# Nanobody mutations against an Ophiocordyceps Rieske domain-containing protein

Target, a Rieske domain-containing protein from Ophiocordyceps: MNSTNNYIEPTQQMTSRTDWFCVGKASTFENLASSNRSGTETTLAGQCKAFLIPQEGQEATECTGGSVHNQVIVFAYKGRIHAMDHSCPHSSYPLSRGTVFDIEDFGVVLSAGLTCAKHGWSFDLFSGRGDRGNYRLGLWDVDLRGDEGADKEVWVKRRKAP

Starting nanobody (both chains numbered sequentially): EVQLVESGGGLVQPGGSLRLSCAASGRTFSSYAMGWFRQAPGKGRELVASINADGSLTYYPDSVEGRFTISRDNAKRMVYLQMNSLRAEDTAVYYCAAARNIFRMSRAEYWGQGTQVTVSS

In silico complex, binder last:
Amino acid sequence: MNSTNNYIEPTQQMTSRTDWFCVGKASTFENLASSNRSGTETTLAGQCKAFLIPQEGQEATECTGGSVHNQVIVFAYKGRIHAMDHSCPHSSYPLSRGTVFDIEDFGVVLSAGLTCAKHGWSFDLFSGRGDRGNYRLGLWDVDLRGDEGADKEVWVKRRKAP
Amino acid sequence: EVQLVESGGGLVQPGGSLRLSCAASGRTFSSYAMGWFRQAPGKGRELVASINADGSLTYYPDSVEGRFTISRDNAKRMVYLQMNSLRAEDTAVYYCAAARNIFRMSRAEYWGQGTQVTVSS
């Protein structure tokens, strides 16, 4: 039954795309905030959007399922929009089920992190580096486009591996 | 069970440099994130540098970024803080600390006894 040459399953990896594509208006991404300074994490579930990575020249399609290997997730945290591979680099578990938090010590915010729900591994949202293991988040670049004061478009591009 | 001993503190003039060392003992040093904290008289303790277990990730607050550098040598069980362009406000007791998670260094399980750094003319 796999003789259909033109069928591309929506969840299949399309990793070669290297240009910018739009994932919607900034106003559609609810801004998450940590509720306290004790290191409490804020859930991403129901608060981030996943997009099937489109082939070049095609528009992104928001999705609610399928293989996370072909998806980018986008969310807003404390006024900054972040984008990354949906798949946990350690376990392939959906990162949309994870939590975000401030990396801080004694009230000084140093960065922000994300914890994967599967094994509790954490990663820095800006560098992609984790506390343990030699795994790195697949970070995407984010560009906000539009006039000052307007509801800007969110554009994303796969970040080159360092 | 990690034991930490700091050294290298002293008196230095503004603009000078010091290198602090932290010698660690215990069989699990290489699995810990390490940090340097400081506490000036009458002030709270604050993080000044941290580094994860394999050295691939470091953090600095704005007050010291560009002037302080943390590094580690897991084979020798040493952590270092290179302090350049020192200012009077850097005067404090400096502590080495070990935590399981670099993202939560304030929850460090082990602390050294501290070494005094005084920056004065």

All structures and binding effects were computed, not measured, and may be mistaken.

## Trial 1: p.Asn101Val

The p.Asn101Val variant was predicted to leave the binder less able to bind. Asn101, in CDR3, had rested against target Asp131, and the variant could not be reliably placed. Valine lacks a polar amide, which may have suited that acidic neighbor.

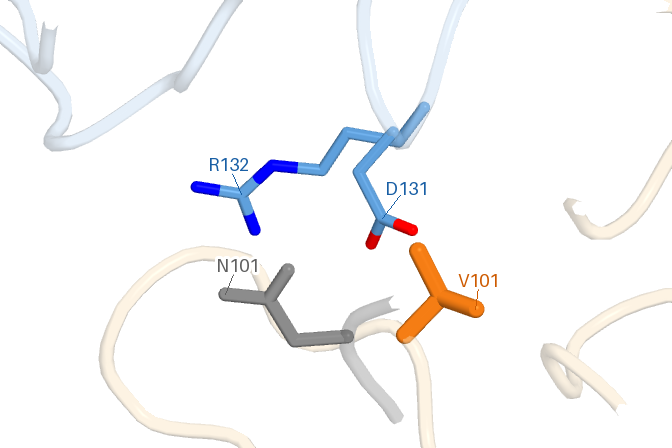
p.Asn101Val overlaid on the earlier pose near target Asp131 and Arg132, with the old side chain gray, the new one orange and target residues blue. In every panel, a dashed line is a polar contact in that particular model; only those that persist from model to model count as bonds in the text.

## Trial 2: p.Tyr59Arg

With p.Tyr59Arg, the binder was predicted to be on par with the working design, which was retained. In CDR2, Tyr59 had contacted target Ile103, Leu110 and Ser111 and hydrogen-bonded to Asp124; arginine only grazed Ile103 and Leu110.

Binder Leu57 lost contact with target Arg129, and binder Met105 and Ser106 lost backbone hydrogen bonds to target Asp105. Possibly in compensation, binder Asn101 gained a hydrogen bond to target Ser122, and binder Arg104 settled against target Glu41.

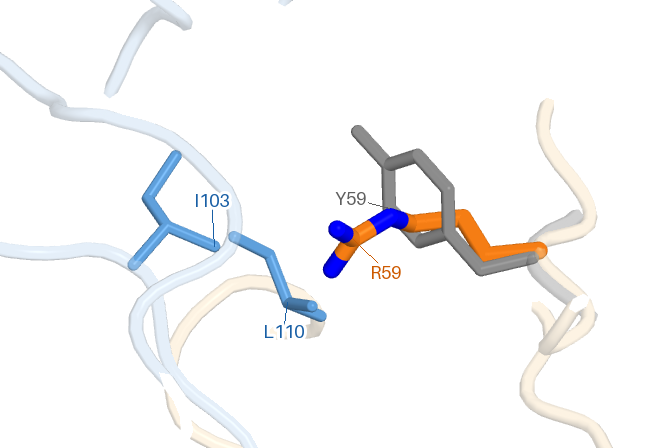
p.Tyr59Arg beside target Ile103 and Leu110, with the old binder overlaid on the new pose.

## Trial 3: p.Phe103Glu

Variant p.Phe103Glu showed a large loss in computed affinity. This CDR3 ring had nestled among target Phe101, Ile103, Ser122, Phe123, Asp124 and Asp131. Glutamate gave no dependable model, plausibly because it removed the ring and brought negative charge near the aspartates.

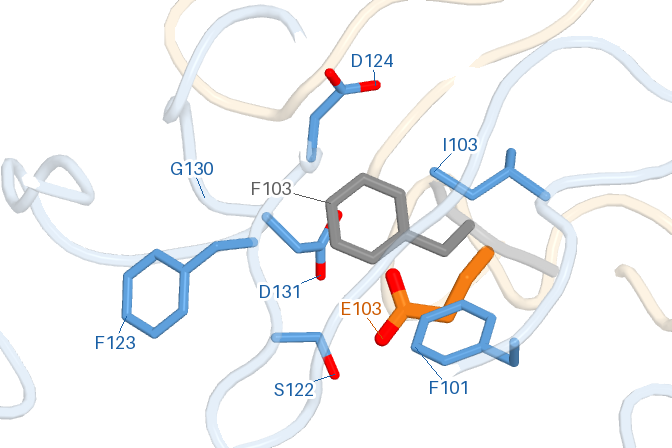
p.Phe103Glu overlaid on the earlier pose among target Phe101, Ile103, Phe123, Asp124 and Asp131.

## Trial 4: p.Leu57Ile

Predicted binding after p.Leu57Ile was reduced. Leu57, in CDR2, had lain against target Arg129, and the variant's position was uncertain. Isoleucine is similarly hydrophobic but branches nearer the backbone, so shape probably mattered.

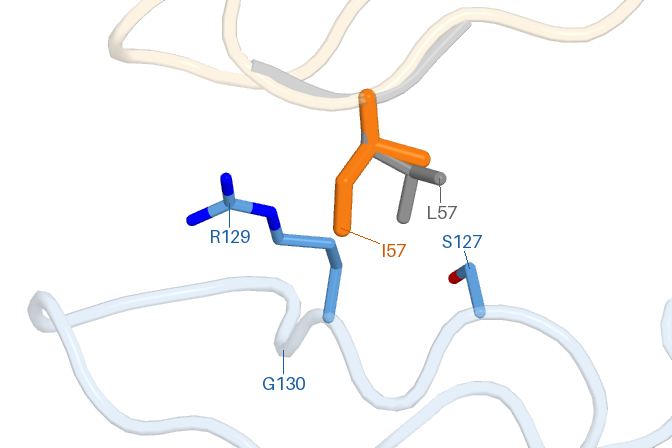
p.Leu57Ile overlaid on the earlier pose near target Ser127, Arg129 and Gly130.

## Trial 5: p.Phe103Ser

In the models, p.Phe103Ser seemed strongly unfavorable to binding. No convincing complex emerged. Serine was presumably too small to cover the surface that the ring had occupied around target Phe101, Ile103 and Phe123.

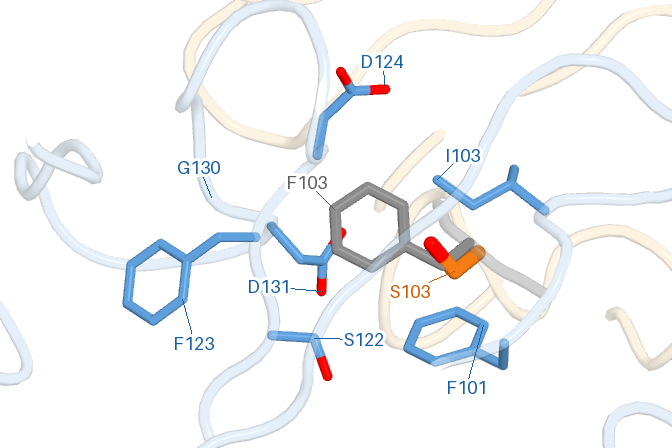
p.Phe103Ser overlaid on the earlier pose among target Phe101, Ile103, Ser122 and Phe123.

## Trial 6: p.Phe103Leu

Introducing p.Phe103Leu gave much looser predicted binding. Leucine preserved hydrophobicity beside target Phe101 and Ile103, yet its placement was unreliable. This suggested that the site needed the breadth and flatness of an aromatic ring.

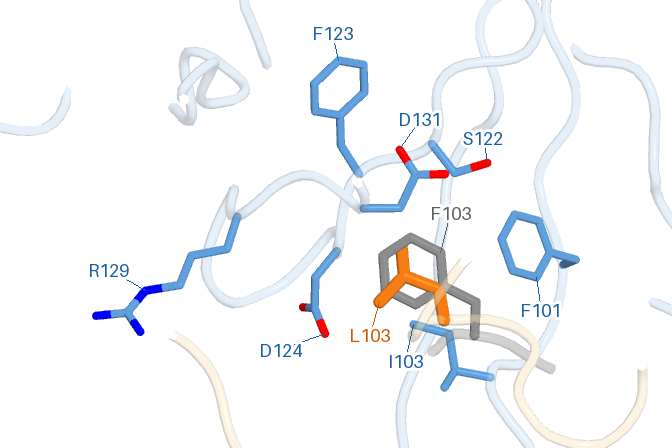
p.Phe103Leu among target Phe101, Ile103, Phe123 and Asp131.

## Trial 7: p.Asn101Gly

The p.Asn101Gly variant was expected to leave the binder far less able to bind. Glycine removed the side chain that had met target Asp131, and no arrangement was well supported. Added CDR3 flexibility might explain why it fared worse than valine.

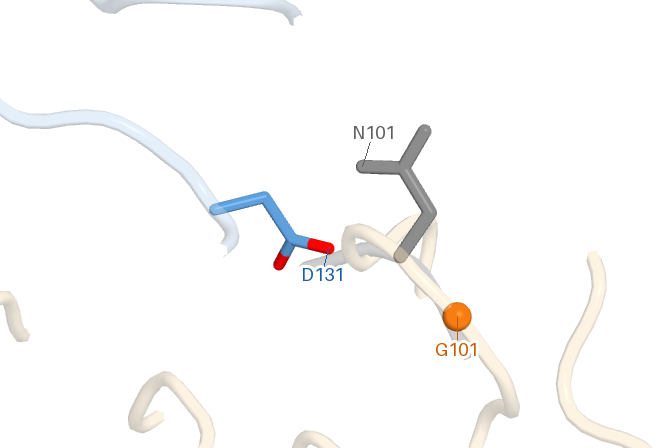
p.Asn101Gly overlaid on the earlier pose beside target Asp131.

## Trial 8: p.Ser56Leu

With p.Ser56Leu, the prediction was a poorer binder than the working design. Ser56, in CDR2, had only brushed target Arg129, and the variant lacked a trustworthy model. A bulkier, nonpolar residue may have suited this polar edge poorly, though so slight a contact explained little.

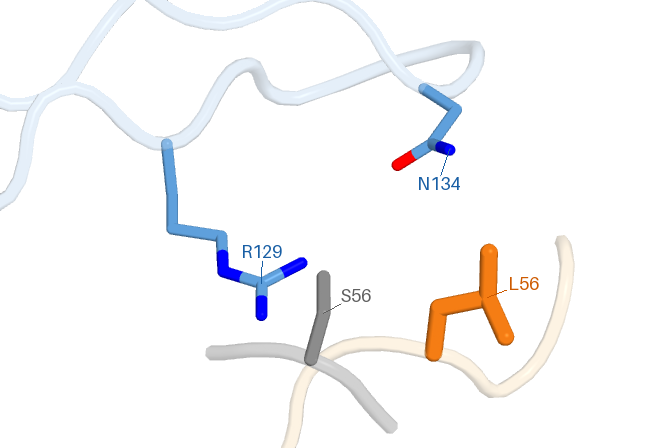
p.Ser56Leu near target Arg129 and Asn134.

## Trial 9: p.Arg104Leu

Variant p.Arg104Leu lost computed affinity. Arg104, in CDR3, had formed a salt bridge with target Glu41. The variant's orientation was unresolved, but uncharged leucine could not make that pairing, which probably accounted for the loss.

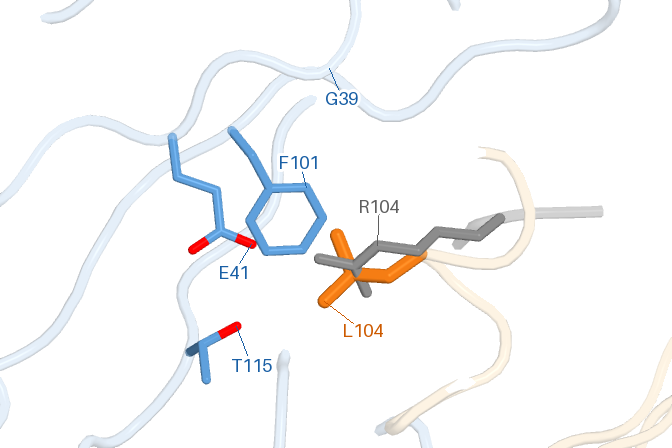
p.Arg104Leu near target Gly39, Glu41, Phe101 and Thr115.

## Trial 10: p.Arg100Thr

Modelled binding after p.Arg100Thr was reduced, and the complex was poorly defined. Arg100, in CDR3, had made no persistent contact with the target, so contacts did not explain the result. It may have supported the loop's shape.

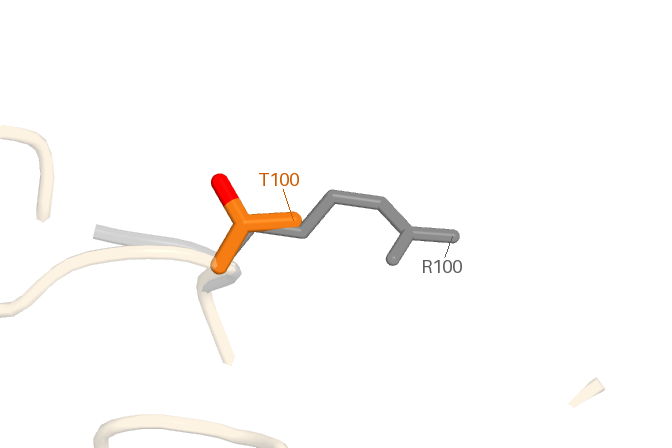
p.Arg100Thr overlaid on the earlier pose, with no target residue close enough to draw.

## Trial 11: p.Arg107Leu

In the predictions, p.Arg107Leu seemed inconsequential for binding. Neither arginine nor leucine at this CDR3 position engaged the target consistently, so there was apparently little to lose. The working design remained the starting sequence.

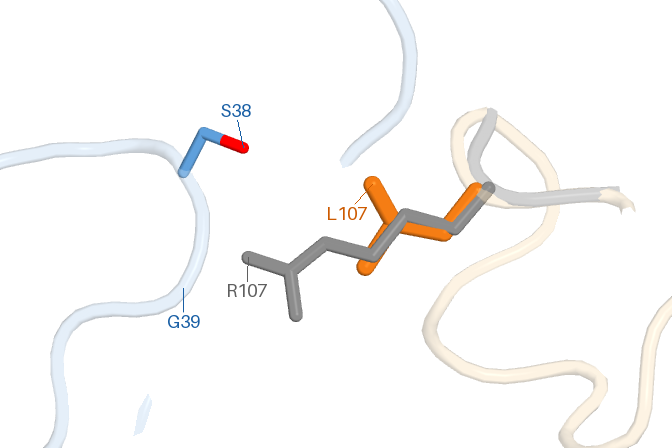
p.Arg107Leu near target Ser38 and Gly39.

## Trial 12: p.Phe103Tyr

Introducing p.Phe103Tyr gave tighter predicted binding, and the variant became the working design. Tyrosine kept the ring's contacts, extended them to target Arg129 and Gly130, and hydrogen-bonded to the Arg129 backbone. Unlike glutamate, serine or leucine, it preserved the aromatic surface, while its hydroxyl probably supplied the extra anchor.

In the framework, Arg45 came against target Phe106, and Leu47 traded packing on target Asp105 for a backbone hydrogen bond to it. Binder Arg104 also leaned on target Glu41, while binder Tyr59 lost contact with target Ile103 and Ser111.

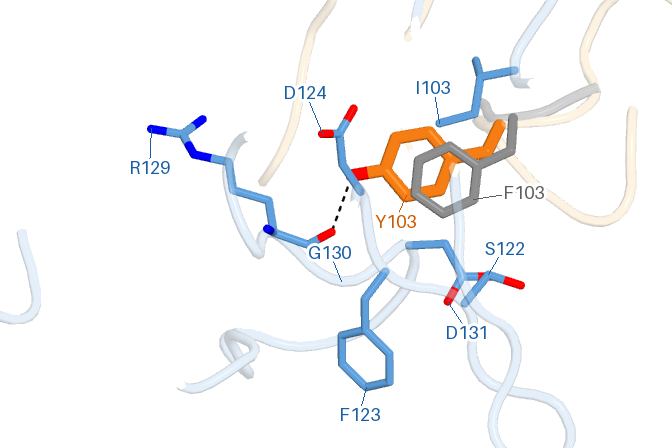
p.Phe103Tyr among target Ile103, Phe123, Arg129, Gly130 and Asp131.

## Trial 13: p.Ser106Trp

The p.Ser106Trp variant was predicted to be far less able to bind than the Tyr103 working design. There, CDR3 Ser106 had hydrogen-bonded to the backbone and side chain of target Glu104 and touched Asp105 and Phe106. Tryptophan yielded no credible complex, probably because it removed the hydroxyl and crowded this strand.

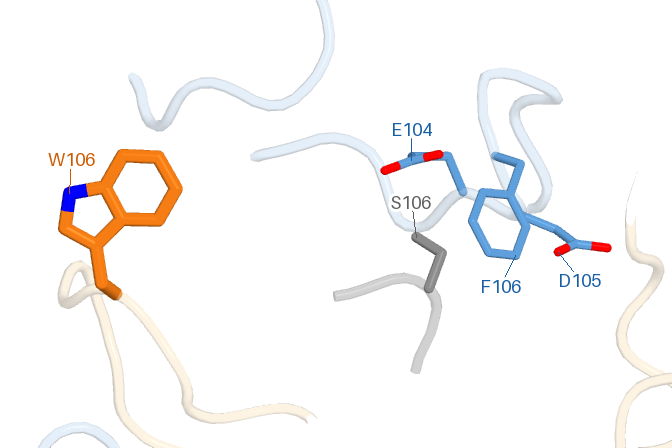
p.Ser106Trp overlaid on the earlier pose beside target Glu104, Asp105 and Phe106.

## Trial 14: p.Arg104Trp

With p.Arg104Trp, the binder was expected to be much poorer than the working design. Arg104 had lain against target Glu41 and Phe101 while forming its Glu41 salt bridge; the variant could not be positioned with certainty. Like leucine, tryptophan lacked the charge, and its bulk may have added to the cost.

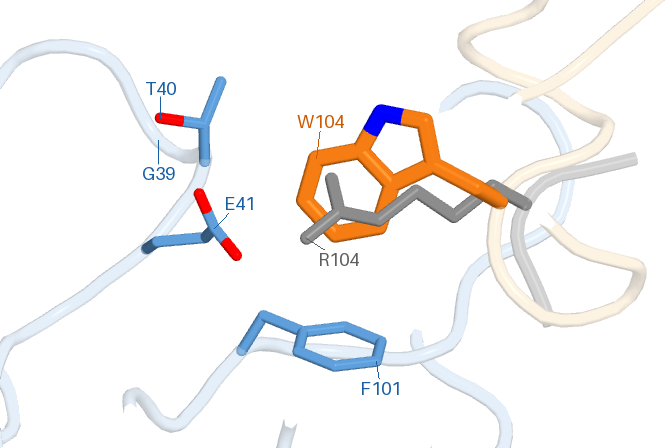
p.Arg104Trp near target Gly39, Thr40, Glu41 and Phe101.

## Trial 15: p.Asn52His

Variant p.Asn52His showed a large drop in computed affinity. In the working design, CDR2 Asn52 had hydrogen-bonded to the backbone of target Asp131. Histidine gave no reliable structure; its rigid ring perhaps could not present a donor at a suitable angle.

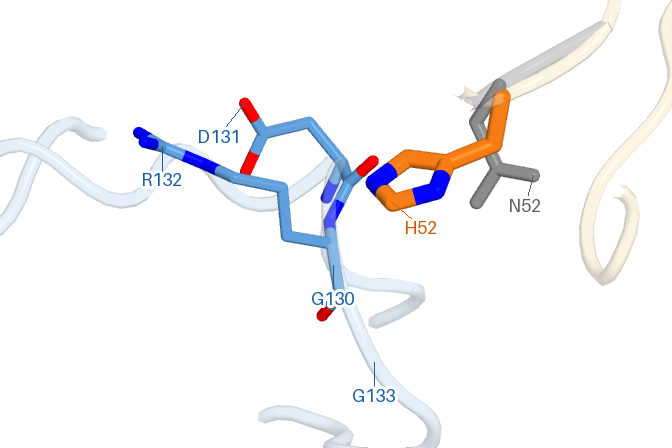
p.Asn52His overlaid on the earlier pose beside target Gly130, Asp131, Arg132 and Gly133.

## Trial 16: p.Leu57Pro

Predicted binding after p.Leu57Pro was sharply reduced, with no dependable placement. Like isoleucine, proline probably could not reproduce leucine's fit against target Arg129. Its constrained backbone may also have distorted CDR2.

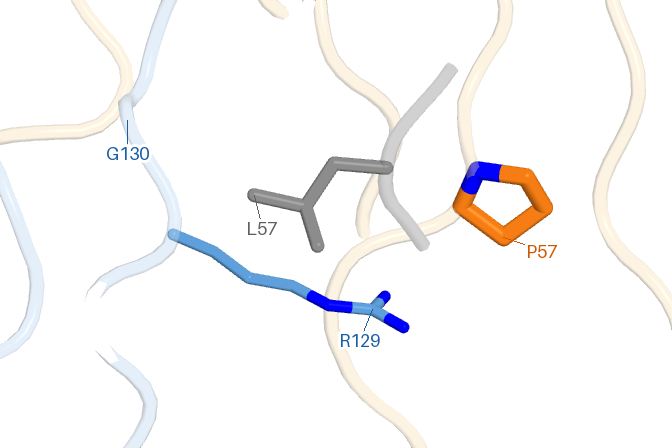
p.Leu57Pro overlaid on the earlier pose near target Arg129 and Gly130.

## Trial 17: p.Asn52Arg

In the models, p.Asn52Arg seemed strongly favorable to binding, and it joined p.Phe103Tyr in the working design. Whereas asparagine had bonded to the target's Asp131 backbone, arginine hydrogen-bonded to the backbones of Gly130 and Gly133 and lay along Asp131 and Arg132. Binder Leu47 also regained its packing against target Asp105.

Arginine's long, flexible side chain ends in several donors, which likely let it span this loop as asparagine and histidine could not. Its charge may have helped near target Asp131, although no salt bridge was modelled.

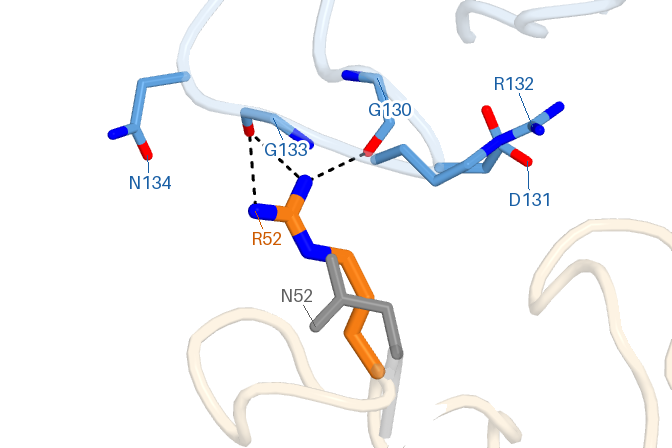
p.Asn52Arg beside target Gly130, Asp131, Arg132 and Gly133.

## Trial 18: p.Ser106Ile

Introducing p.Ser106Ile gave much looser predicted binding, and the mutation was not kept. Ser106 had hydrogen-bonded to target Glu104 and touched Phe106, whereas the variant's arrangement was uncertain. As with tryptophan, the result suggested that hydrophobic bulk could not replace a small hydroxyl side chain.

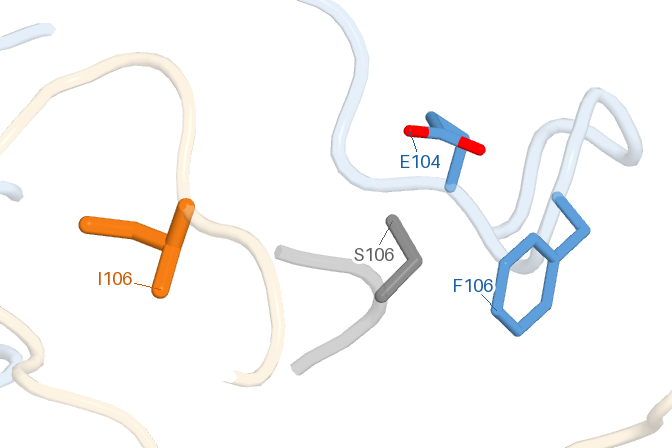
p.Ser106Ile overlaid on the earlier pose beside target Glu104 and Phe106.

## Final design

The best design carried p.Asn52Arg and p.Phe103Tyr. It was predicted to bind far better than the starting nanobody, and its interface was modelled with confidence.

Final sequence: EVQLVESGGGLVQPGGSLRLSCAASGRTFSSYAMGWFRQAPGKGRELVASIRADGSLTYYPDSVEGRFTISRDNAKRMVYLQMNSLRAEDTAVYYCAAARNIYRMSRAEYWGQGTQVTVSS

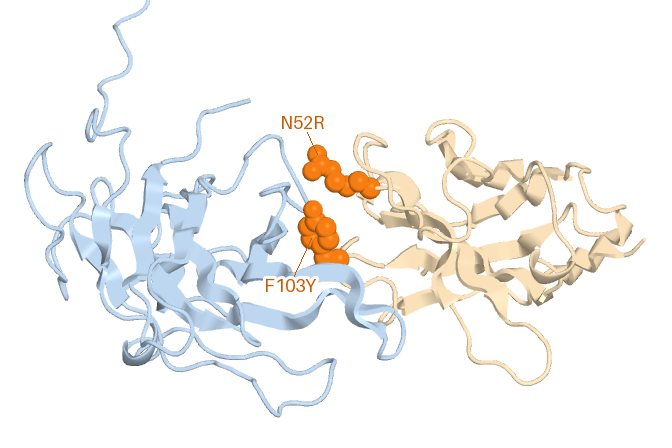
The final complex, with the target pale blue, the binder pale orange and the side chains from p.Asn52Arg and p.Phe103Tyr as orange spheres.

## What the predictions favored

The predictions favored an aromatic ring at binder position 103, covering the target surface around Phe101, Ile103 and Phe123, preferably tyrosine with its bond to the target's Arg129 backbone. At binder position 52, they favored arginine, a long donor reaching the backbone of target Gly130 and Gly133.

Around these, they favored keeping the binder's positive Arg104 opposite target Glu41, small polar Ser106 at target Glu104, polar Asn101 by target Ser122 and Asp131, and Leu57 against target Arg129. Framework Phe37, Arg45, Leu47 and Trp111 met target Asp105 or Phe106 but were never varied. Binder positions 59 and 107 each tolerated the one substitution tried.

The models argued against nonaromatic residues at binder position 103, histidine at 52, uncharged hydrophobic residues at 104 and bulky ones at 106. They also disfavored valine or glycine at 101, isoleucine or proline at 57, leucine at 56 and threonine at 100. No added hydrophobic group improved predicted binding; both gains came with new hydrogen bonds to the backbone of the target's Arg129–Gly133 loop.